# A minibinder against an ABM domain-containing protein

The target is an ABM domain-containing protein from Actinomycetes.

Target sequence: MSVIELTTFTVKPEKTAALLAARPGMLRAFREDRRGFLDACLVRVADDTWLDFVEWTDDAAWDESKAKAANRPEIAEFFAAIDELVSVRRGVRYDDAADGARVVRTISPGPEPSQAG

Starting binder sequence: MKLVFTFEEFLNNPEVNPDMREIADDYLSSGDDDLKKLQKKVREKMPGYSPAFRIFFVLFLSHAKQQ

Predicted starting complex, target first:
């Protein structure tokens, strides 16, 4: 079963646009550079508070990612928009009991069944 | 050769700033899991580091303490 990095953080109002603008580049950099990166979902839970749900194959992949830190400019841009970490939690994914295939979507210019983000 | 460091290997590097080592040792040895207090200390003691690096340092410590 994969592990989930659950990070809650605040973002100052003037940094919200920068956070969102940097997200696609950060995800591409994670996919290219972070072994064991599976997926991520960024959620706004209050006016200044966000939850980043990041899925890793295992704890070792998660540790390796942290050791690499902001080694890519796109990663540095995203994390520099964060004001303060509120909590960091570890979870194990259980809702995939049918061993369902993950639909990995490549970033493309075509329409997608995604919501406004 | 590029090496991926464990958090302990990173902290044991002789070139790690002494303030970083002290912050890490204090946080990891305490029973306190107060991220707000940790981040205040990081901002005060590590002003020469980028904001992104300081966030990753806190993420390192938080994950290491949970293991």
């Amino acid at each position: 079963m994969s592990v989930i990095e659950l990070t809650t953080f605040t973002v100052k109002p003037e940094k919200t646009a920068a956070l969102l603008a940097a997200r696609p580049g950060m995800l591409r950099a994670f996919r290219e550079d972070r072994r064991g990166f599976l997926d991520a979902c960024l959620v706004r839970v209050a006016d200044d508070t966000w939850l980043d749900f990041v899925e890793w194959t295992d704890d070792a992949a998660w540790d390796e990612s942290k050791a690499k830190a902001a080694n890519r400019p796109e990663i540095a841009e995203f994390f520099a928009a964060i004001d303060e970490l509120v909590s960091v939690r570890r979870g194990v994914r259980y809702d995939d009991a049918a061993d369902g295939a993950r639909v990995v979507r490549t970033i493309s210019p075509g329409p997608e069944p995604s919501q406004a983000g | 050769m590029k090496l991926v460091f464990t958090f302990e290997e990173f902290l044991n590097n002789p070139e790690v700033n002494p303030d970083m080592r002290e912050i890490a040792d204090d946080y990891l040895s305490s029973g306190d899991d107060d991220l707000k207090k940790l981040q205040k200390k990081v901002r005060e003691k590590m002003p020469g580091y980028s904001p992104a690096f300081r966030i990753f340092f806190v993420l390192f410590l938080s994950h290491a303490k949970q293991q």

All structures and outcomes here are computed rather than measured, with each effect on binding judged from the scored interface of a predicted complex.

## Helix 4 and its surroundings

Trial 1 applies Q39S/F56E/Q67E to the starting binder. Q39 packs against target E84 and L85 and hydrogen-bonds to the L85 backbone, F56 rests on target K66, A69, A70, I75 and F79, and Q67 grazes target D59 and D63. Predicted binding is weaker. No reliable pose emerges. Putting a charge into the largely nonpolar site around position 56 is a plausible cause, though the shortened Q39 could also contribute.

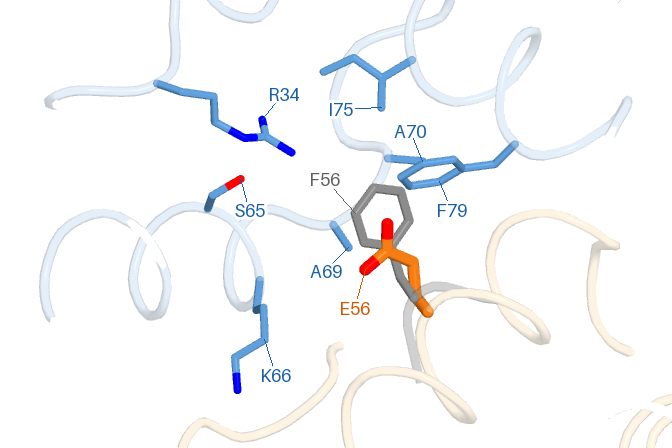
F56E near target K66, A69, A70, I75 and F79, with the old side chain gray, the new one orange and target residues blue. Throughout, dashed lines are the polar contacts of just the one model drawn; the text counts only contacts that most of the models share.

Trial 2 makes I55L/L59Q/F60W, all in helix 4. I55 touches target I82 and L85, L59 touches K66, L85 and V88, and F60 lies against K66. The variant is inferior by the score, and its placement is uncertain. A polar glutamine may suit the hydrophobic surface under position 59 poorly, but the mutations cannot be separated.

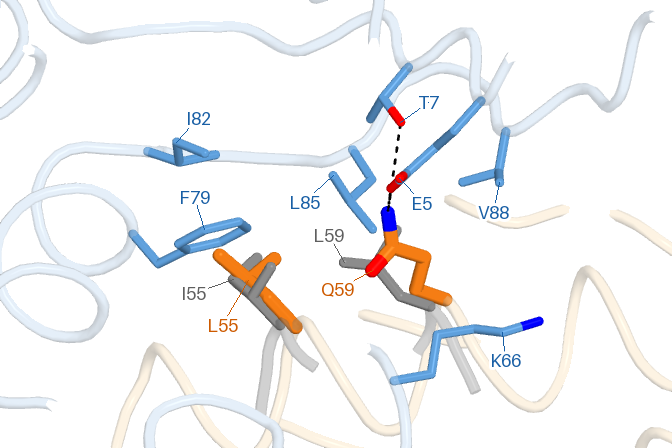
L59Q and I55L beside target K66, F79, I82, L85 and V88.

Trial 3 tests F56Y alone, adding a hydroxyl to the ring that covers the target's A69 to F79 patch and touches K66. The mutation is predicted to be neutral, so the starting design stays. Y56 loses K66 but keeps A69, A70, I75 and F79, suggesting that the hydroxyl is tolerated while the ring does the packing.

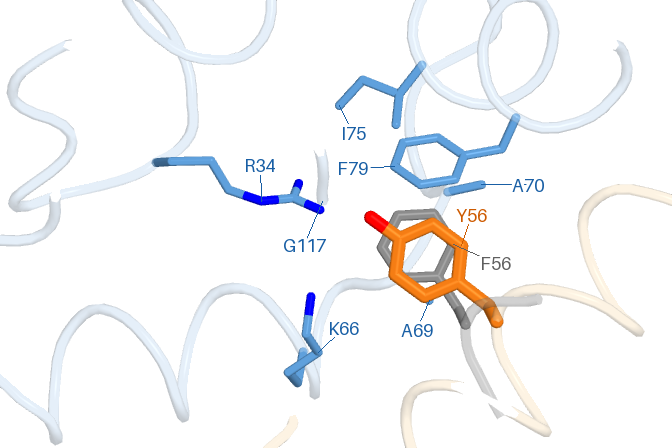
F56Y among target K66, A69, A70, I75 and F79.

## Around the edges of the interface

Trial 4 introduces S30D at a binder loop position with no steady target contact. The predicted effect is positive, and this becomes the best design so far. D30 also stays clear of the target, and binder H63 stops packing on target K66. The contacts do not explain the gain.

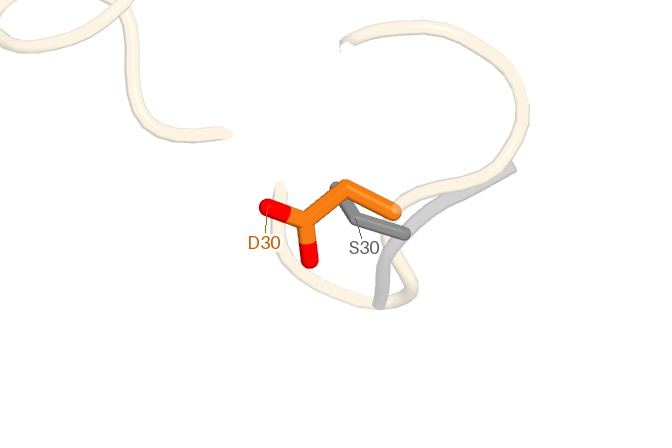
S30D, with no target residue close enough to be drawn.

Trial 5 adds F10L/R43I/Q66R. F10 only brushes target A67, R43 forms a salt bridge and a backbone hydrogen bond with target D83, and Q66 hydrogen-bonds to the backbone of target V88. Predicted binding is much weaker, with no dependable pose. Isoleucine cannot make either of R43's polar contacts, and arginine may not reproduce Q66's geometry, so either change could be responsible.

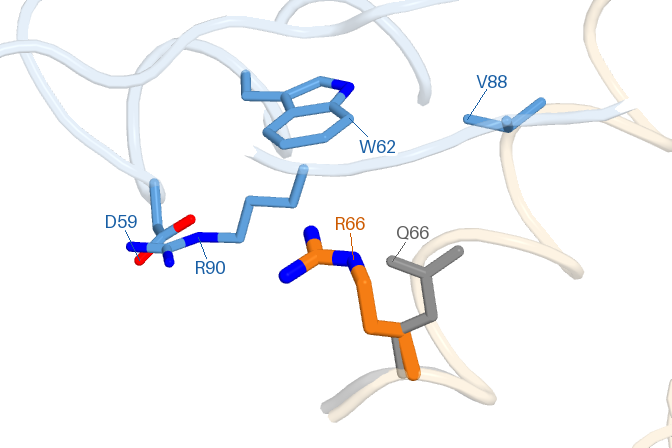
Q66R near target D59, W62, V88 and R90.

Trial 6 makes P51A in helix 4, where the proline packs on target A80. The score is essentially unchanged, and P51 stays. Alanine makes only a glancing contact with A80, which suggests that this bit of packing matters little.

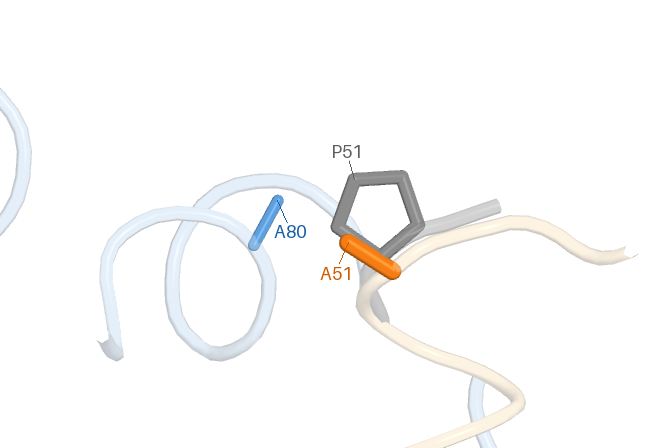
P51A opposite target A80.

Trial 7 combines K2S/M46L/A52G. The loop residues K2 and M46 have no consistent target contact, while A52 packs on target A76 and F79. The result is superior by the score, and all three mutations join S30D in the best design so far. S2 and L46 remain off the interface, and G52 merely skims F79 and A80. The binder shifts, however, and its V4 now packs on target N71, R72 and P73. Removing the methyl at position 52 may let it settle differently, though this mutation is not tested alone.

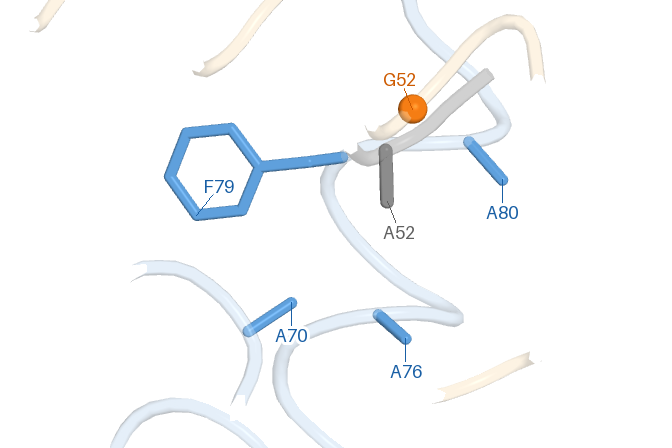
A52G near target A70, A76, F79 and A80.

## Helix 3 and the N-terminal segment

Trial 8 makes L35I in helix 3, where leucine packs on S87 of a target strand. This is predicted to be strongly deleterious, and the complex cannot be modelled with confidence. Both side chains are hydrophobic and equal in size, so shape is the likely issue. Isoleucine branches next to the backbone, which could spoil the fit or strain the helix.

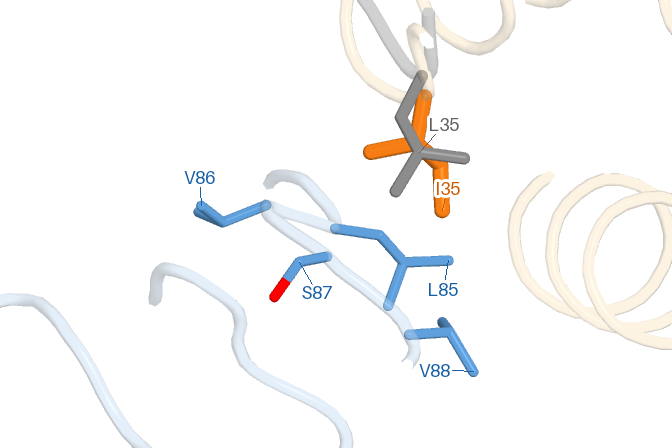
L35I beside target L85, V86, S87 and V88.

Trial 9 tries F7W/Q39N/L59Y. F7 packs on target A67 and A69 and shares a backbone hydrogen bond with A67. Q39 packs on target L85 and bonds to its backbone, while L59 touches target K66, F79 and L85. The variant is far inferior by the score and has no trustworthy pose. The larger rings may crowd their sites, and asparagine may be too short to reach the L85 backbone.

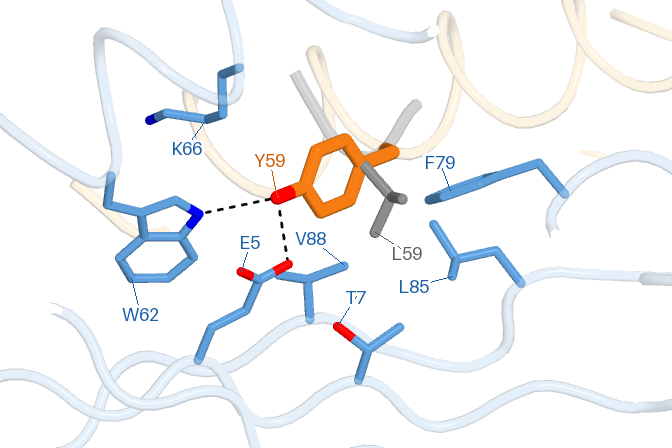
L59Y among target W62, K66, F79, L85 and V88.

Trial 10 makes L3M/L11K/S62T. L3 lightly touches target A70 and A76, L11 grazes A67, and S62 packs on V88. The predicted effect is strongly negative. None of the new residues holds a steady contact. Binder L35 gains packing on target L85, but T6 loses target K68 and F7 loses A69. A loosened N-terminal segment may account for the drop, though it is unclear which mutation causes it.

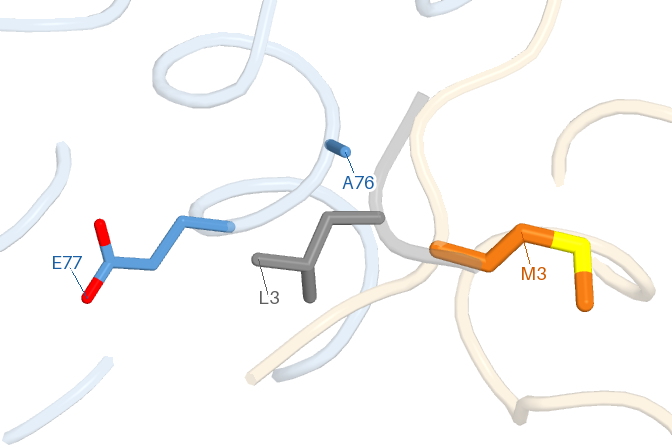
L3M near target A76 and E77.

## The target surface around A69 and A70

Trial 11 pairs F5G/F56V. F5 packs on target A69 and A70 and makes backbone hydrogen bonds with A70 and N71, while F56 covers A69, A70, I75 and F79. Predicted binding becomes far weaker, and no convincing pose is found. Both mutations strip nonpolar surface from the same patch. Glycine can still form backbone hydrogen bonds, but its flexibility may make them harder to hold.

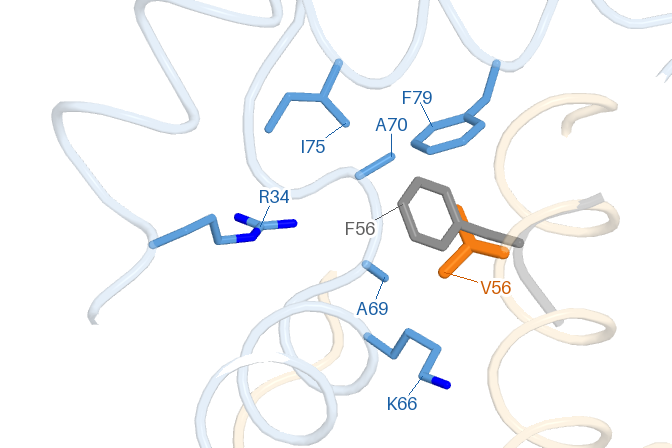
F56V facing target A69, A70, I75 and F79.

Trial 12 makes V16G/F56L. V16 is a loop residue without a steady target contact, and F56 again lies on target A69, A70, I75 and F79. Predicted binding is stronger, so both mutations enter the best design so far. G16 stays off the interface, and L56 retains all of these partners except I75. Binder F60 gains packing on target A67 as F7 loses it. The patch appears not to need an aromatic ring at position 56, although the gain could come from either mutation.

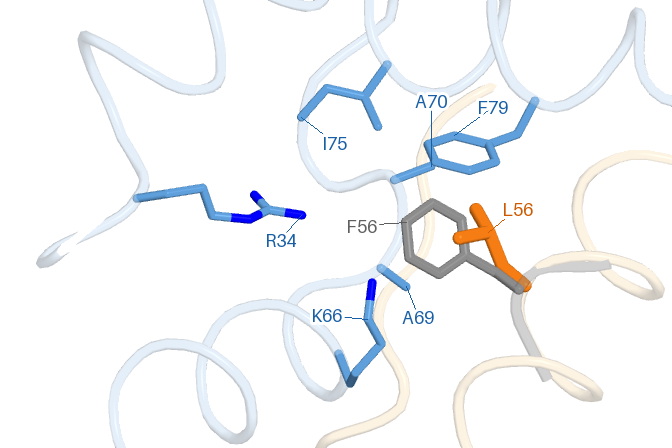
F56L against target A69, A70, I75 and F79.

Trial 13 tests T6Q, replacing a threonine that packs on target K68 and N71. By the score, the variant is markedly inferior. Q6 makes no lasting target contact. The compact, branched threonine probably fits this target loop, or steadies the binder's backbone beside it, in a way that the longer glutamine does not.

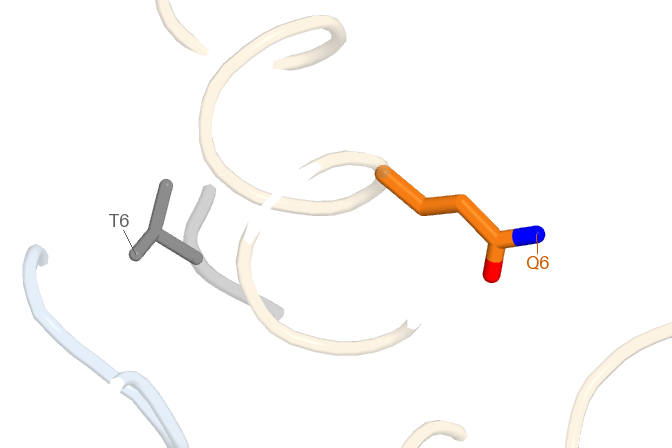
T6Q, with the old binder laid onto the new pose and no target residue close enough to be drawn.

Trial 14 applies T6Q/L56A to the best design so far, in which T6 touches target K68 and N71 and L56 touches A69, A70 and F79. The pair is predicted to be deleterious, though less so than T6Q alone. Q6 brushes A67 and K68, and A56 keeps A69 and F79 but loses A70. The smaller residue may give the binder room to accommodate Q6, which does not show that alanine would help alongside T6.

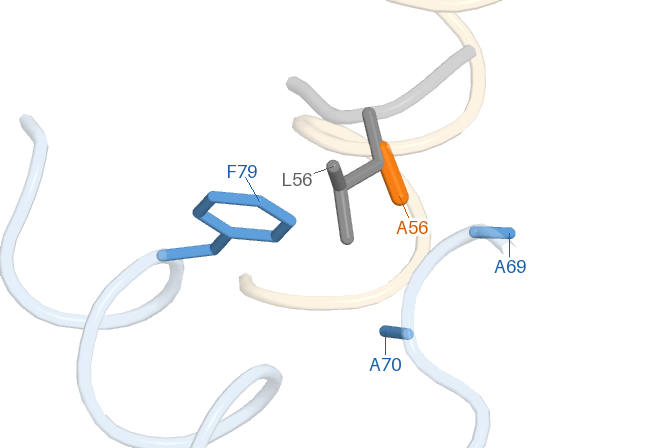
L56A beside target A69, A70 and F79.

## Helix 4 over F79, L85 and V88

Trial 15 makes E9M/L59M/S62V. E9 has no steady target contact, L59 packs on target F79 and L85, and S62 now only grazes V88. The predicted effect is negligible, and the mutations are not kept. M9 stays off the interface, M59 preserves leucine's contacts, and V62 packs on V88. Binder S2 also gains target A76, and L35 gains L85 and V86. Methionine seems a workable substitute for leucine, but extra contacts need not mean a better score.

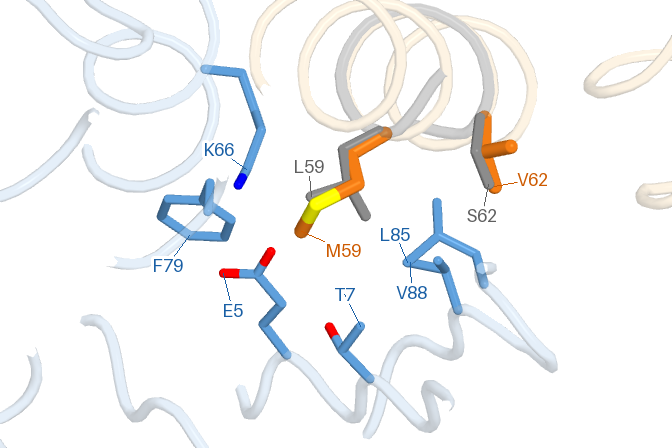
L59M and S62V near target F79, L85 and V88.

Trial 16 tests L59R alone, at the leucine resting on target F79 and L85. Predicted binding is much weaker. R59 forms a salt bridge with target E5 and packs on F79 and V88, but gives up L85. Binder Q39 and R43 gain contacts with target E84, and I55 with F79, while T6 loses N71, L56 loses A69 and H63 stops packing on D63. The new salt bridges apparently cannot repay the cost of placing a charge on this hydrophobic surface and disturbing the packing around it.

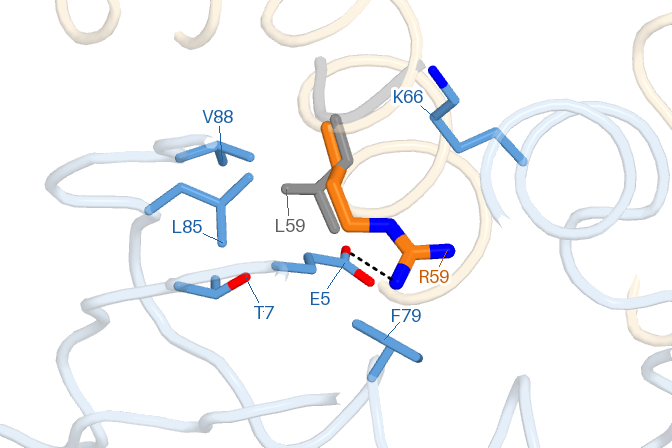
L59R near target E5, F79, L85 and V88.

## What the target wants from a binder

The best design overall comes from trial 12 and carries K2S/V16G/S30D/M46L/A52G/F56L. It is far superior to the start by the score, and its interface is predicted with confidence.

Final binder sequence: MSLVFTFEEFLNNPEGNPDMREIADDYLSDGDDDLKKLQKKVREKLPGYSPGFRILFVLFLSHAKQQ

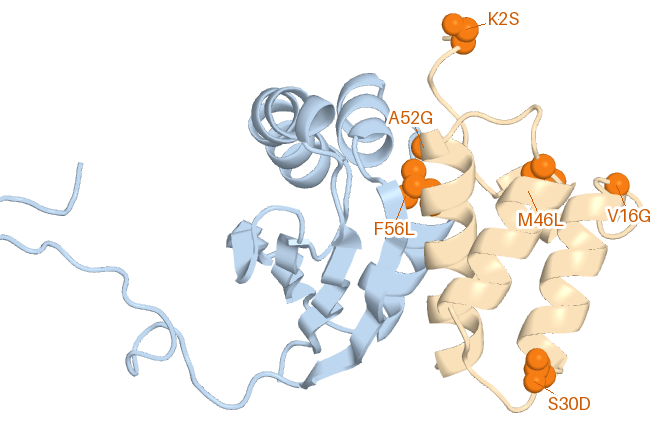
The whole final complex, with the target pale blue, the binder pale orange and the side chains that differ from the start as orange spheres.

The predictions favor a nonpolar face on binder helix 4, with I55, L56, V58 and L59 covering target A69, A70, F79, I82 and L85. Position 56 accepts leucine, phenylalanine or tyrosine, and the best design uses leucine, with a glycine nearby at 52. Position 59 suits leucine or possibly methionine. Further along the helix, F60 packs on target K66 and A67, and H63 hydrogen-bonds to target D63.

They also favor an N-terminal segment, V4 to F7, laid along target A67 to P73, with backbone hydrogen bonds from F5 and F7 and a compact threonine at position 6. At the target's strand, the model prefers leucine at binder position 35 against S87, and retains Q39 and Q66 to bond with the backbone of L85 and V88.

The clearest things to avoid, each computed to be very costly on its own, are isoleucine at 35, glutamine at 6 and arginine at 59. Glutamate or valine at 56, glutamine or tyrosine at 59, glycine at 5 and shorter side chains at 39 also appear in poorer designs, but only alongside other mutations, so the case against them is less certain.